# Substitutions in a minibinder against a hemerythrin-like domain-containing protein

Target, a hemerythrin-like domain-containing protein: MDGIVLLKDDHKTVEKLFKQFEKAGDTAHTEKRKIADQVIQELTTHTWIEEKVFYPAAREAAPDTKDHVLESIEEHHVVLWMLSELKNLDPADERFDAKMTVLIENVRHHVEEEEKEWFPEVRKAMGRNRLTELGEQMEEAKKKAPHDPLAVPSADE

Starting binder: MSEEARFLLKAIARYERRASRAERELAASSDPEERRRLIRKIERFYTLIGLLKGLFDEAMAAQ

A model of the two together, with the target as the first chain:
Amino acid sequence: MDGIVLLKDDHKTVEKLFKQFEKAGDTAHTEKRKIADQVIQELTTHTWIEEKVFYPAAREAAPDTKDHVLESIEEHHVVLWMLSELKNLDPADERFDAKMTVLIENVRHHVEEEEKEWFPEVRKAMGRNRLTELGEQMEEAKKKAPHDPLAVPSADE
Amino acid sequence: MSEEARFLLKAIARYERRASRAERELAASSDPEERRRLIRKIERFYTLIGLLKGLFDEAMAAQ
């Protein structure tokens, strides 16, 4: 699988979870806990493979887009912190929905910047064979992804 | 100030700087497609800043 296609598929999975969360009733705490746990797992794995495999390769192949990588790492820092906060927060806590709303908006902004602005430039710079190789490397890296959001490197910024 | 409040203050400042940079880019741009993209980007930054400020205010009130 092409590495950009792999990342876009991850983005679609997360957006589906966000929509499920937004449809959940205000007091559907068990459902909200389940959705949040899936979001935490998906985003922790996703940010891990981007930082370990995709971002370093993209910086090398398309150095003119370096600012996108730096901005994405800053966005990862905010996302990972929020995931850690939500991991142990009771969904009945009055702050749970507010934190999920901030997370959702941050991730949607991050995804739009990557897919609309950056991925096209990376695709032009890398080509099909390199992207297929990165896809395989990222699939393998998913097996080593931490469960703890704070174990992803940019969490320690 | 709590660790959470300190984190949120830093995040707000970072997004404010990025919003300002995007505003300067918009002021210098004459391409209609680029201008639309920058307008959406700026709107998303200010939405995020507002949400983060809300969390910051809650964190400060809890101390």
């Amino acid at each position: 699988m092409d590495g950009i296609v792999l990342l876009k598929d991850d983005h679609k999975t997360v957006e589906k979870l966000f929509k499920q969360f937004e449809k959940a009733g205000d007091t559907a705490h068990t459902e909200k806990r389940k959705i949040a746990d899936q979001v935490i797992q998906e985003l922790t794995t996703h940010t891990w493979i981007e930082e370990k495999v995709f971002y370093p390769a993209a910086r090398e192949a398309a150095p003119d887009t370096k600012d996108h990588v730096l901005e994405s790492i800053e966005e990862h820092h905010v996302v990972l912190w929020m995931l850690s906060e939500l991991k142990n927060l009771d969904p009945a806590d009055e702050r749970f929905d507010a934190k999920m709303t901030v997370l959702i908006e941050n991730v949607r902004h991050h995804v739009e910047e990557e897919e609309k602005e950056w991925f096209p430039e990376v695709r032009k710079a890398m080509g099909r064979n390199r992207l297929t190789e990165l896809g395989e490397q990222m699939e393998e890296a998913k097996k080593k992804a931490p469960h703890d959001p704070l174990a992803v490197p940019s969490a320690d910024e | 100030m709590s660790e959470e409040a300190r984190f949120l203050l830093k995040a707000i400042a970072r997004y404010e700087r990025r919003a300002s940079r995007a505003e300067r880019e918009l002021a210098a741009s004459s391409d209609p497609e680029e201008r639309r993209r920058l307008i959406r980007k700026i709107e998303r930054f200010y939405t995020l800043i507002g949400l983060l400020k809300g969390l910051f205010d809650e964190a400060m009130a809890a101390q």

All structures and outcomes here were predicted by a model, and binding was never measured.

## Trial 1

Changing the binder's phenylalanine 7 to tyrosine and leucine 55 to glutamine made it far less likely to bind, by the model. Phe7, in the first helix, had rested against the target's His77, Val78 and Trp81; Leu55, in the second, against Met82, Ala98, Lys99 and Val102. The variant could not be placed reliably. Both substitutions added polarity at largely nonpolar sites, a possible cause, and neither was kept.

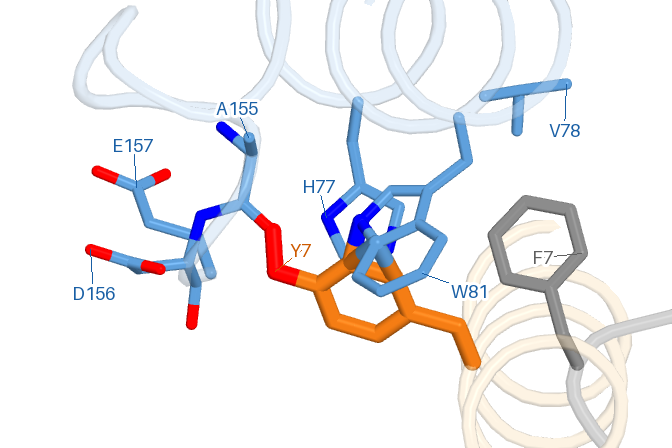
Binder phenylalanine 7 to tyrosine near target His77, Val78 and Trp81, with the old side chain gray, the new one orange and target residues blue. Only one of the repeated predictions is pictured each time, with dashes for its possible hydrogen bonds; the description keeps to bonds found in a majority of the models.

## Trial 2

With glutamate 4 to tyrosine and lysine 41 to isoleucine, the binder was predicted to bind more weakly, and both were discarded. Glu4 had touched the target's Trp81 and formed salt bridges with Arg95 and Lys99, while Lys41 had paired with Glu113. The variant's position was uncertain, but neither uncharged replacement could have maintained a salt bridge.

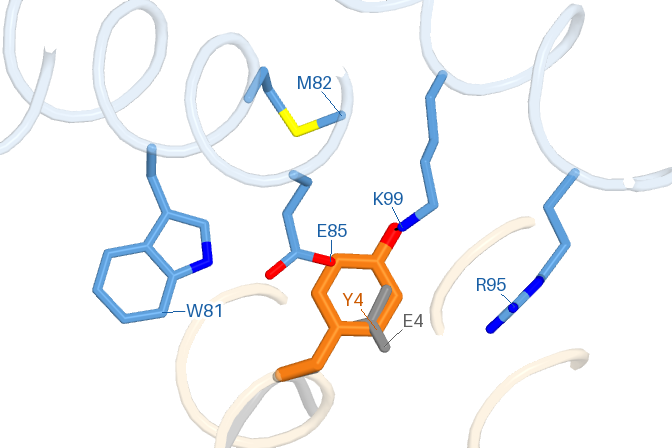
Glutamate 4 to tyrosine, with target Trp81, Glu85, Arg95 and Lys99.

## Trial 3

Arginine 37 to lysine and leucine 48 to glutamine were together predicted to be harmful and were dropped. Arg37's salt bridge with the target's Glu117 faded to a marginal contact. Leu48 had lain against the target's Glu105, Asn106 and His109, whereas glutamine retained only Asn106. Either loss could have been responsible.

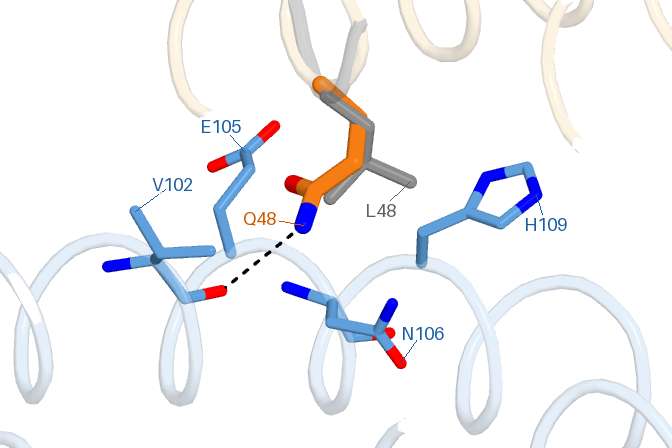
Leucine 48 to glutamine, with target Glu105, Asn106 and His109.

## Trial 4

Glutamate 4 to aspartate gave a binder predicted to bind more weakly, so glutamate stayed. Aspartate gained a hydrogen bond to the target's Trp81 but lost the salt bridges with Arg95 and Lys99, while remaining near the like-charged Glu85. One methylene shorter, it apparently could not reach the basic residues.

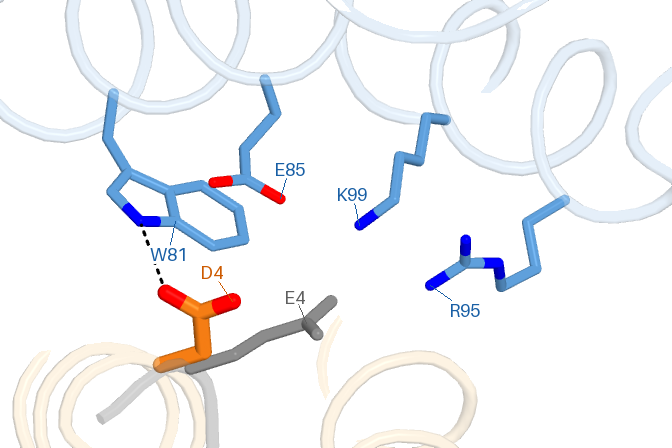
Glutamate 4 to aspartate, with target Trp81, Glu85, Arg95 and Lys99.

## Trial 5

After glutamate 4 to serine, the binder was less likely to bind, by the model, and the starting design remained the running best. Serine removed the like-charge pairing with the target's Glu85, but formed no salt bridges and only grazed Trp81. With the aspartate result, this suggested that both length and charge mattered here.

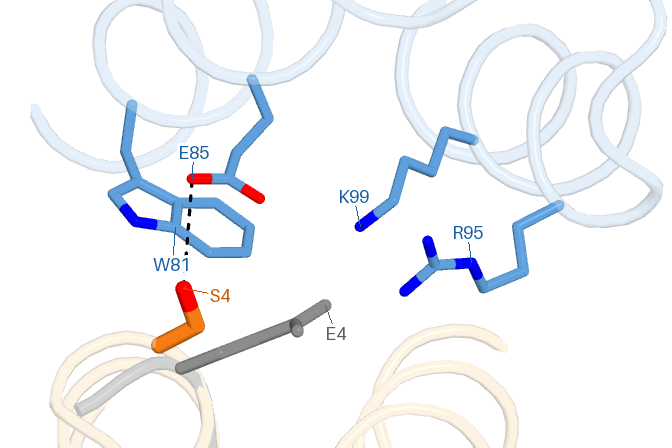
Glutamate 4 to serine, with target Trp81, Glu85, Arg95 and Lys99.

## Trial 6

Leucine 48 to tyrosine, combined with leucine 55 to serine, was predicted to be very harmful and was rejected. No dependable binding arrangement emerged. Tyrosine may have crowded the target's Asn106 and His109, or serine may have left the patch around Met82 and Val102 uncovered; the two effects could not be separated.

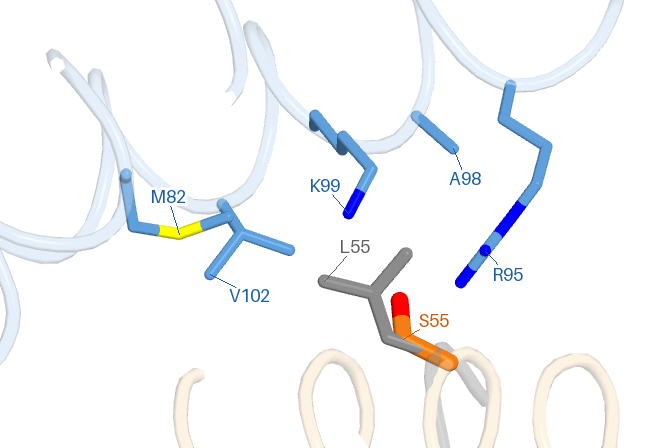
Leucine 55 to serine, overlaid on the earlier design's pose, with target Met82, Ala98, Lys99 and Val102.

## Trial 7

The binder carrying alanine 11 to glycine was predicted to bind much more weakly, and alanine was retained. Ala11 had only brushed the target's Val78, and the variant had no reliable placement. So small a contact hardly explained the loss. Glycine's flexibility may have destabilized the binder's first helix.

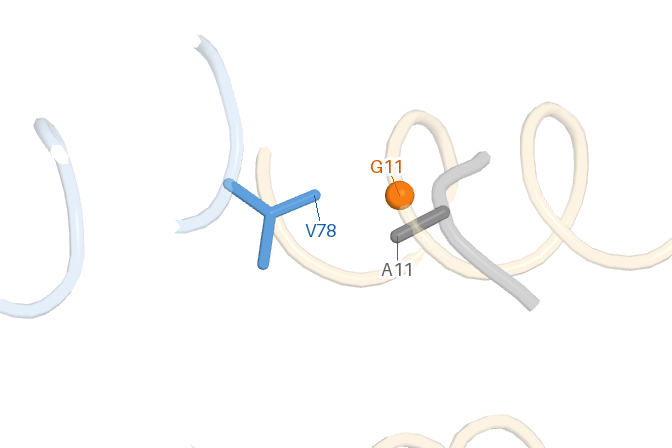
Alanine 11 to glycine, with target Val78.

## Trial 8

Arginine 40 to lysine was predicted to be harmless but brought no gain and was not adopted. Arginine had formed a salt bridge with the target's Glu112, which lysine scarcely reached. That bridge therefore appeared dispensable.

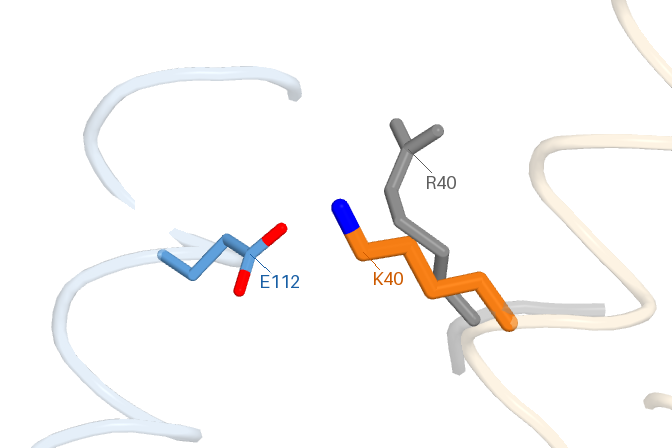
Arginine 40 to lysine, with target Glu112.

## Trial 9

Leucine 55 to valine left the binder less likely to bind, by the model, and was set aside. Of leucine's target partners, valine kept Ala98 but lost Met82, Lys99 and Val102. Nonpolar character alone was apparently insufficient, and leucine's reach seemed necessary to cover this patch.

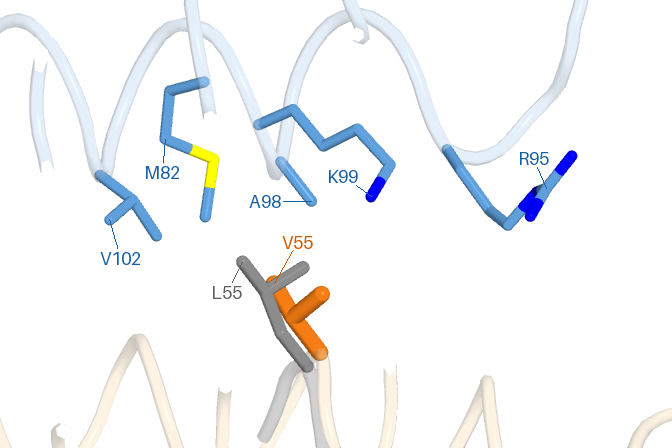
Leucine 55 to valine, with target Met82, Ala98, Lys99 and Val102.

## Trial 10

With glutamate 33 to arginine and arginine 40 to histidine, the binder was predicted to bind more tightly and became the running best. His40 lay against the target's Glu112 and hydrogen-bonded to it, replacing the salt bridge. Position 33 had no persistent target contact before or after, although its charge reversal might have suited the acidic target surface. Neither substitution could be credited alone.

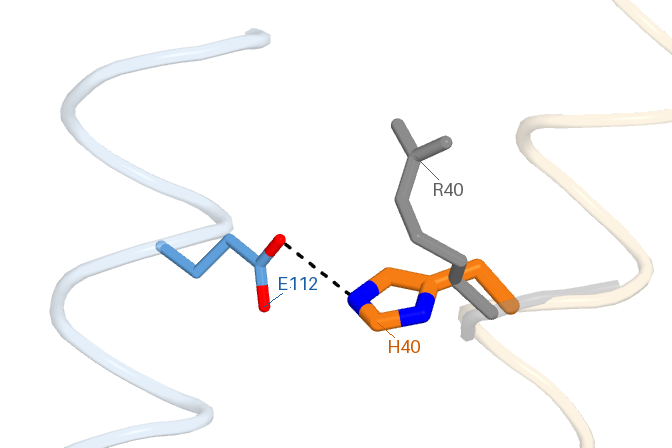
Arginine 40 to histidine, with target Glu112.

## Trial 11

Glutamate 34 to aspartate and glutamate 58 to alanine left predicted binding about unchanged and were not carried forward. Position 34 made no lasting target contact in either form. Glu58 had been only loosely in touch with the target's Arg95 in the running best, so alanine probably gave up little.

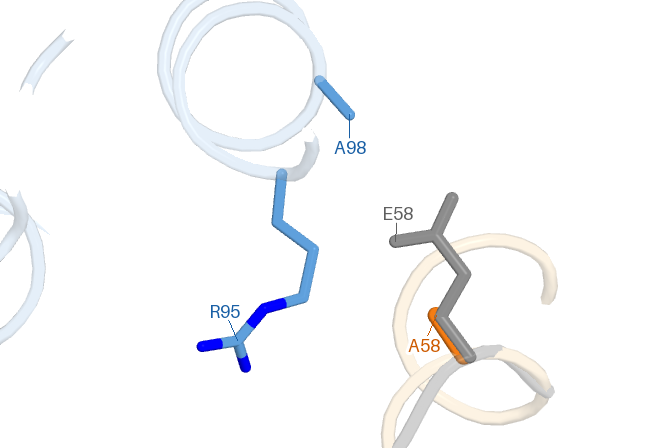
Glutamate 58 to alanine, with target Arg95 and Ala98.

## Trial 12

Phenylalanine 7 to histidine was predicted to be harmful and was not kept. Histidine stayed against the target's Trp81 and hydrogen-bonded to His77, but lost Val78, which the binder's Ala11 now contacted. The polar bond may not have fully repaid the lost nonpolar contact in this design.

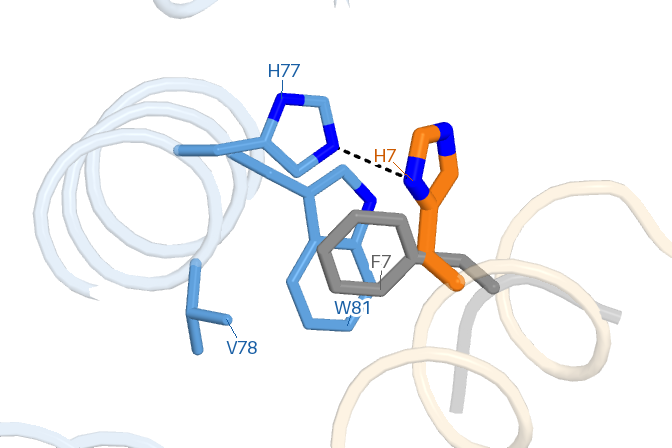
Phenylalanine 7 to histidine, with target His77, Val78 and Trp81.

## Trial 13

Leucine 51 to glutamine produced a variant predicted to bind more weakly, leaving the running best unchanged. Glutamine preserved leucine's contacts with the target's Val102 and Glu105 but lost Thr101. A polar amide was probably also a poorer neighbour for the nonpolar Val102.

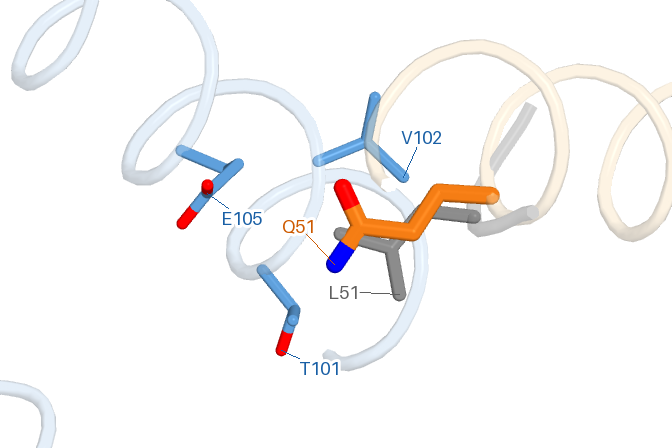
Leucine 51 to glutamine, with target Thr101, Val102 and Glu105.

## Trial 14

Together, leucine 8 to tryptophan and threonine 47 to arginine made the binder less likely to bind, by the model, and both were dropped. Trp8 reached the target's Trp81 and Met82, where leucine had made no consistent contact. Arg47 turned threonine's contact with Glu105 into a salt bridge. Elsewhere, the binder's Lys41 gained a bridge to Glu117, and its Arg18 lost packing against Glu75. These mostly favorable-looking changes did not explain the outcome.

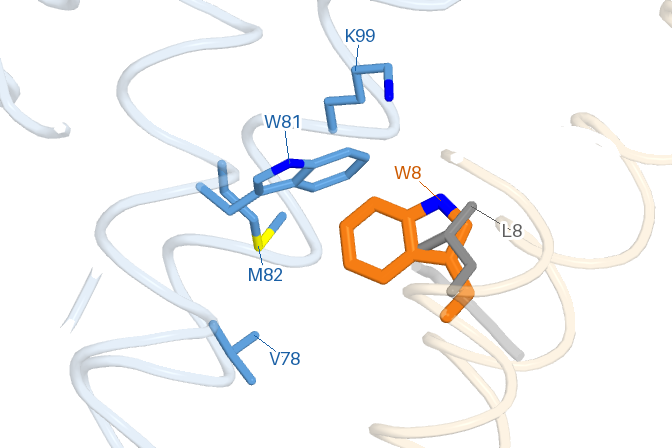
Leucine 8 to tryptophan, with target Val78, Trp81, Met82 and Lys99.

## Trial 15

Arginine 14 to leucine was predicted to be helpful, and this variant became the running best. Arginine had only skimmed the target's His77, whereas leucine settled against Glu74 and Glu75. The binder's Ala11 and Tyr15 also gained contact with Val78, and Lys41 bridged to Glu117. Leucine probably fitted against the glutamates' nonpolar stems and seated the first helix better.

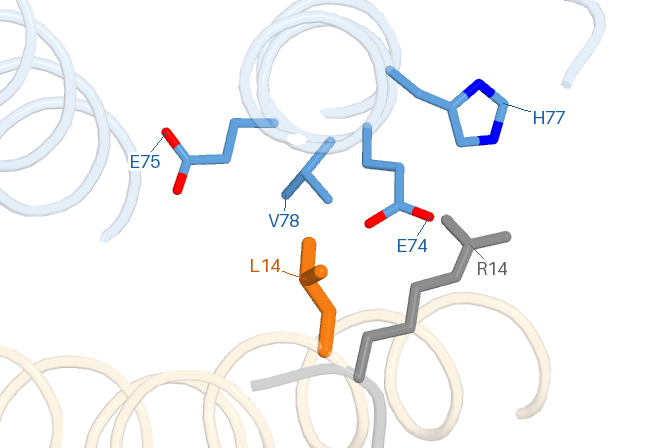
Arginine 14 to leucine, with target Glu74, Glu75, His77 and Val78.

## Trial 16

Phenylalanine 7 to histidine, now alongside Leu14, was predicted to be neutral and was not adopted. Histidine again hydrogen-bonded to the target's His77, kept Trp81 and lost Val78. Unlike in trial 12, this carried no clear cost, perhaps because Leu14 provided additional support for the helix.

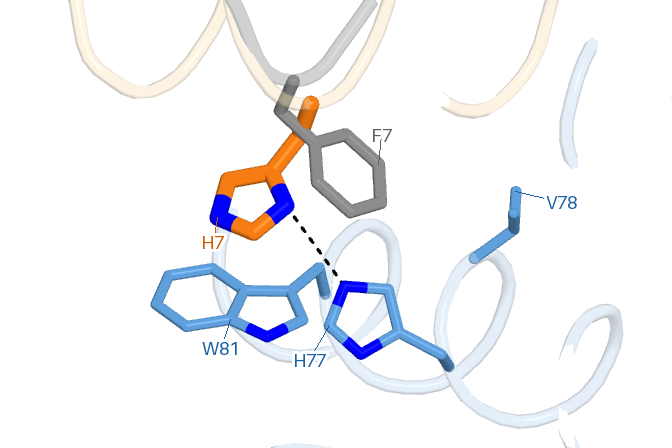
Phenylalanine 7 to histidine, with target His77, Val78 and Trp81.

## Trial 17

Leucine 52 to tyrosine made the binder more likely to bind, by the model, and was carried into the running best. Leucine had touched only the target's Val102. Tyrosine extended to Val78, Met82 and Asn106 as well, and hydrogen-bonded to Asn106. Although neighbouring contacts were both gained and lost, the likely benefit was a ring filling nonpolar space between target helices, with a partner for its hydroxyl.

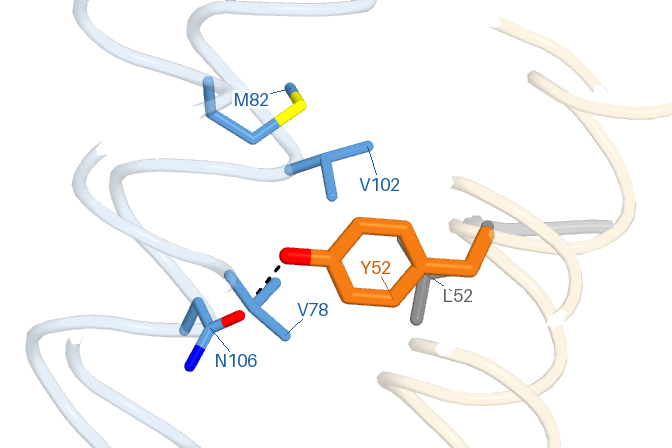
Leucine 52 to tyrosine, with target Val78, Met82, Val102 and Asn106.

## Trial 18

Phenylalanine 7 to histidine with methionine 60 to valine made little difference to predicted binding, and neither was retained. Histidine exchanged phenylalanine's contact with the target's Val78 for packing and a hydrogen bond with His77, while keeping Trp81. Position 60 had no sustained target contact either way. As in trial 16, histidine appeared tolerated without offering an advantage.

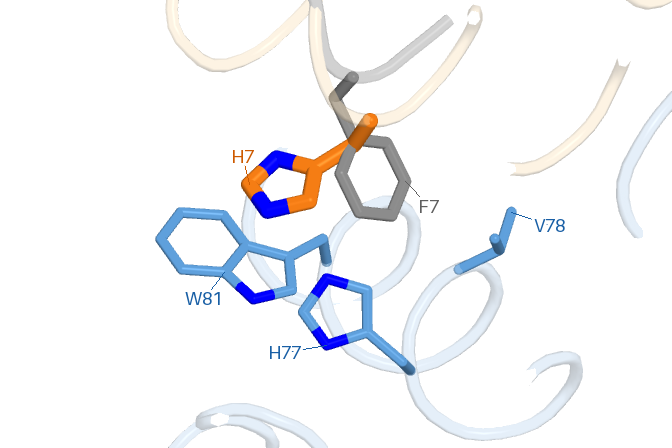
Phenylalanine 7 to histidine, with target His77, Val78 and Trp81.

## Final design and target preferences

The best design overall came from trial 17 and was predicted to bind far more tightly than the start, with a confidently modelled interface. It carried arginine 14 to leucine, glutamate 33 to arginine, arginine 40 to histidine and leucine 52 to tyrosine.

Final binder: MSEEARFLLKAIALYERRASRAERELAASSDPRERRRLIHKIERFYTLIGLYKGLFDEAMAAQ

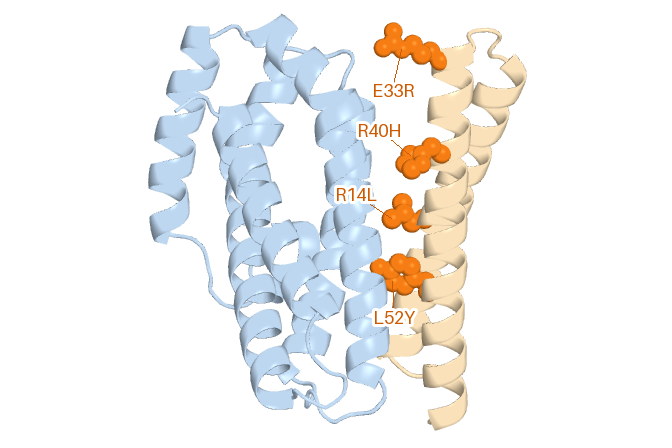
The final complex, with the target pale blue, the binder pale orange and side chains that differ from the start as orange spheres.

The predictions favored covering the target's Val78, Trp81, Met82 and Val102 with well-fitted, largely nonpolar side chains: binder Phe7, Leu51, Leu55 and Tyr52, the last also bonding to Asn106. Leucine suited position 14, even beside glutamates, and Leu48 was retained against His109. Around this core, the model favored a full-length glutamate at position 4, reaching the target's Arg95 and Lys99. The binder's Arg17, Arg18, Arg21, Lys41 and Arg44 paired with target glutamates, although they were not tested individually; His40 with Arg33 was favored as a pair.

The predictions argued against glycine at position 11, shorter side chains at 4 and 55, and glutamine at 51. Extra hydrogen bonds or salt bridges did not by themselves ensure tighter predicted binding.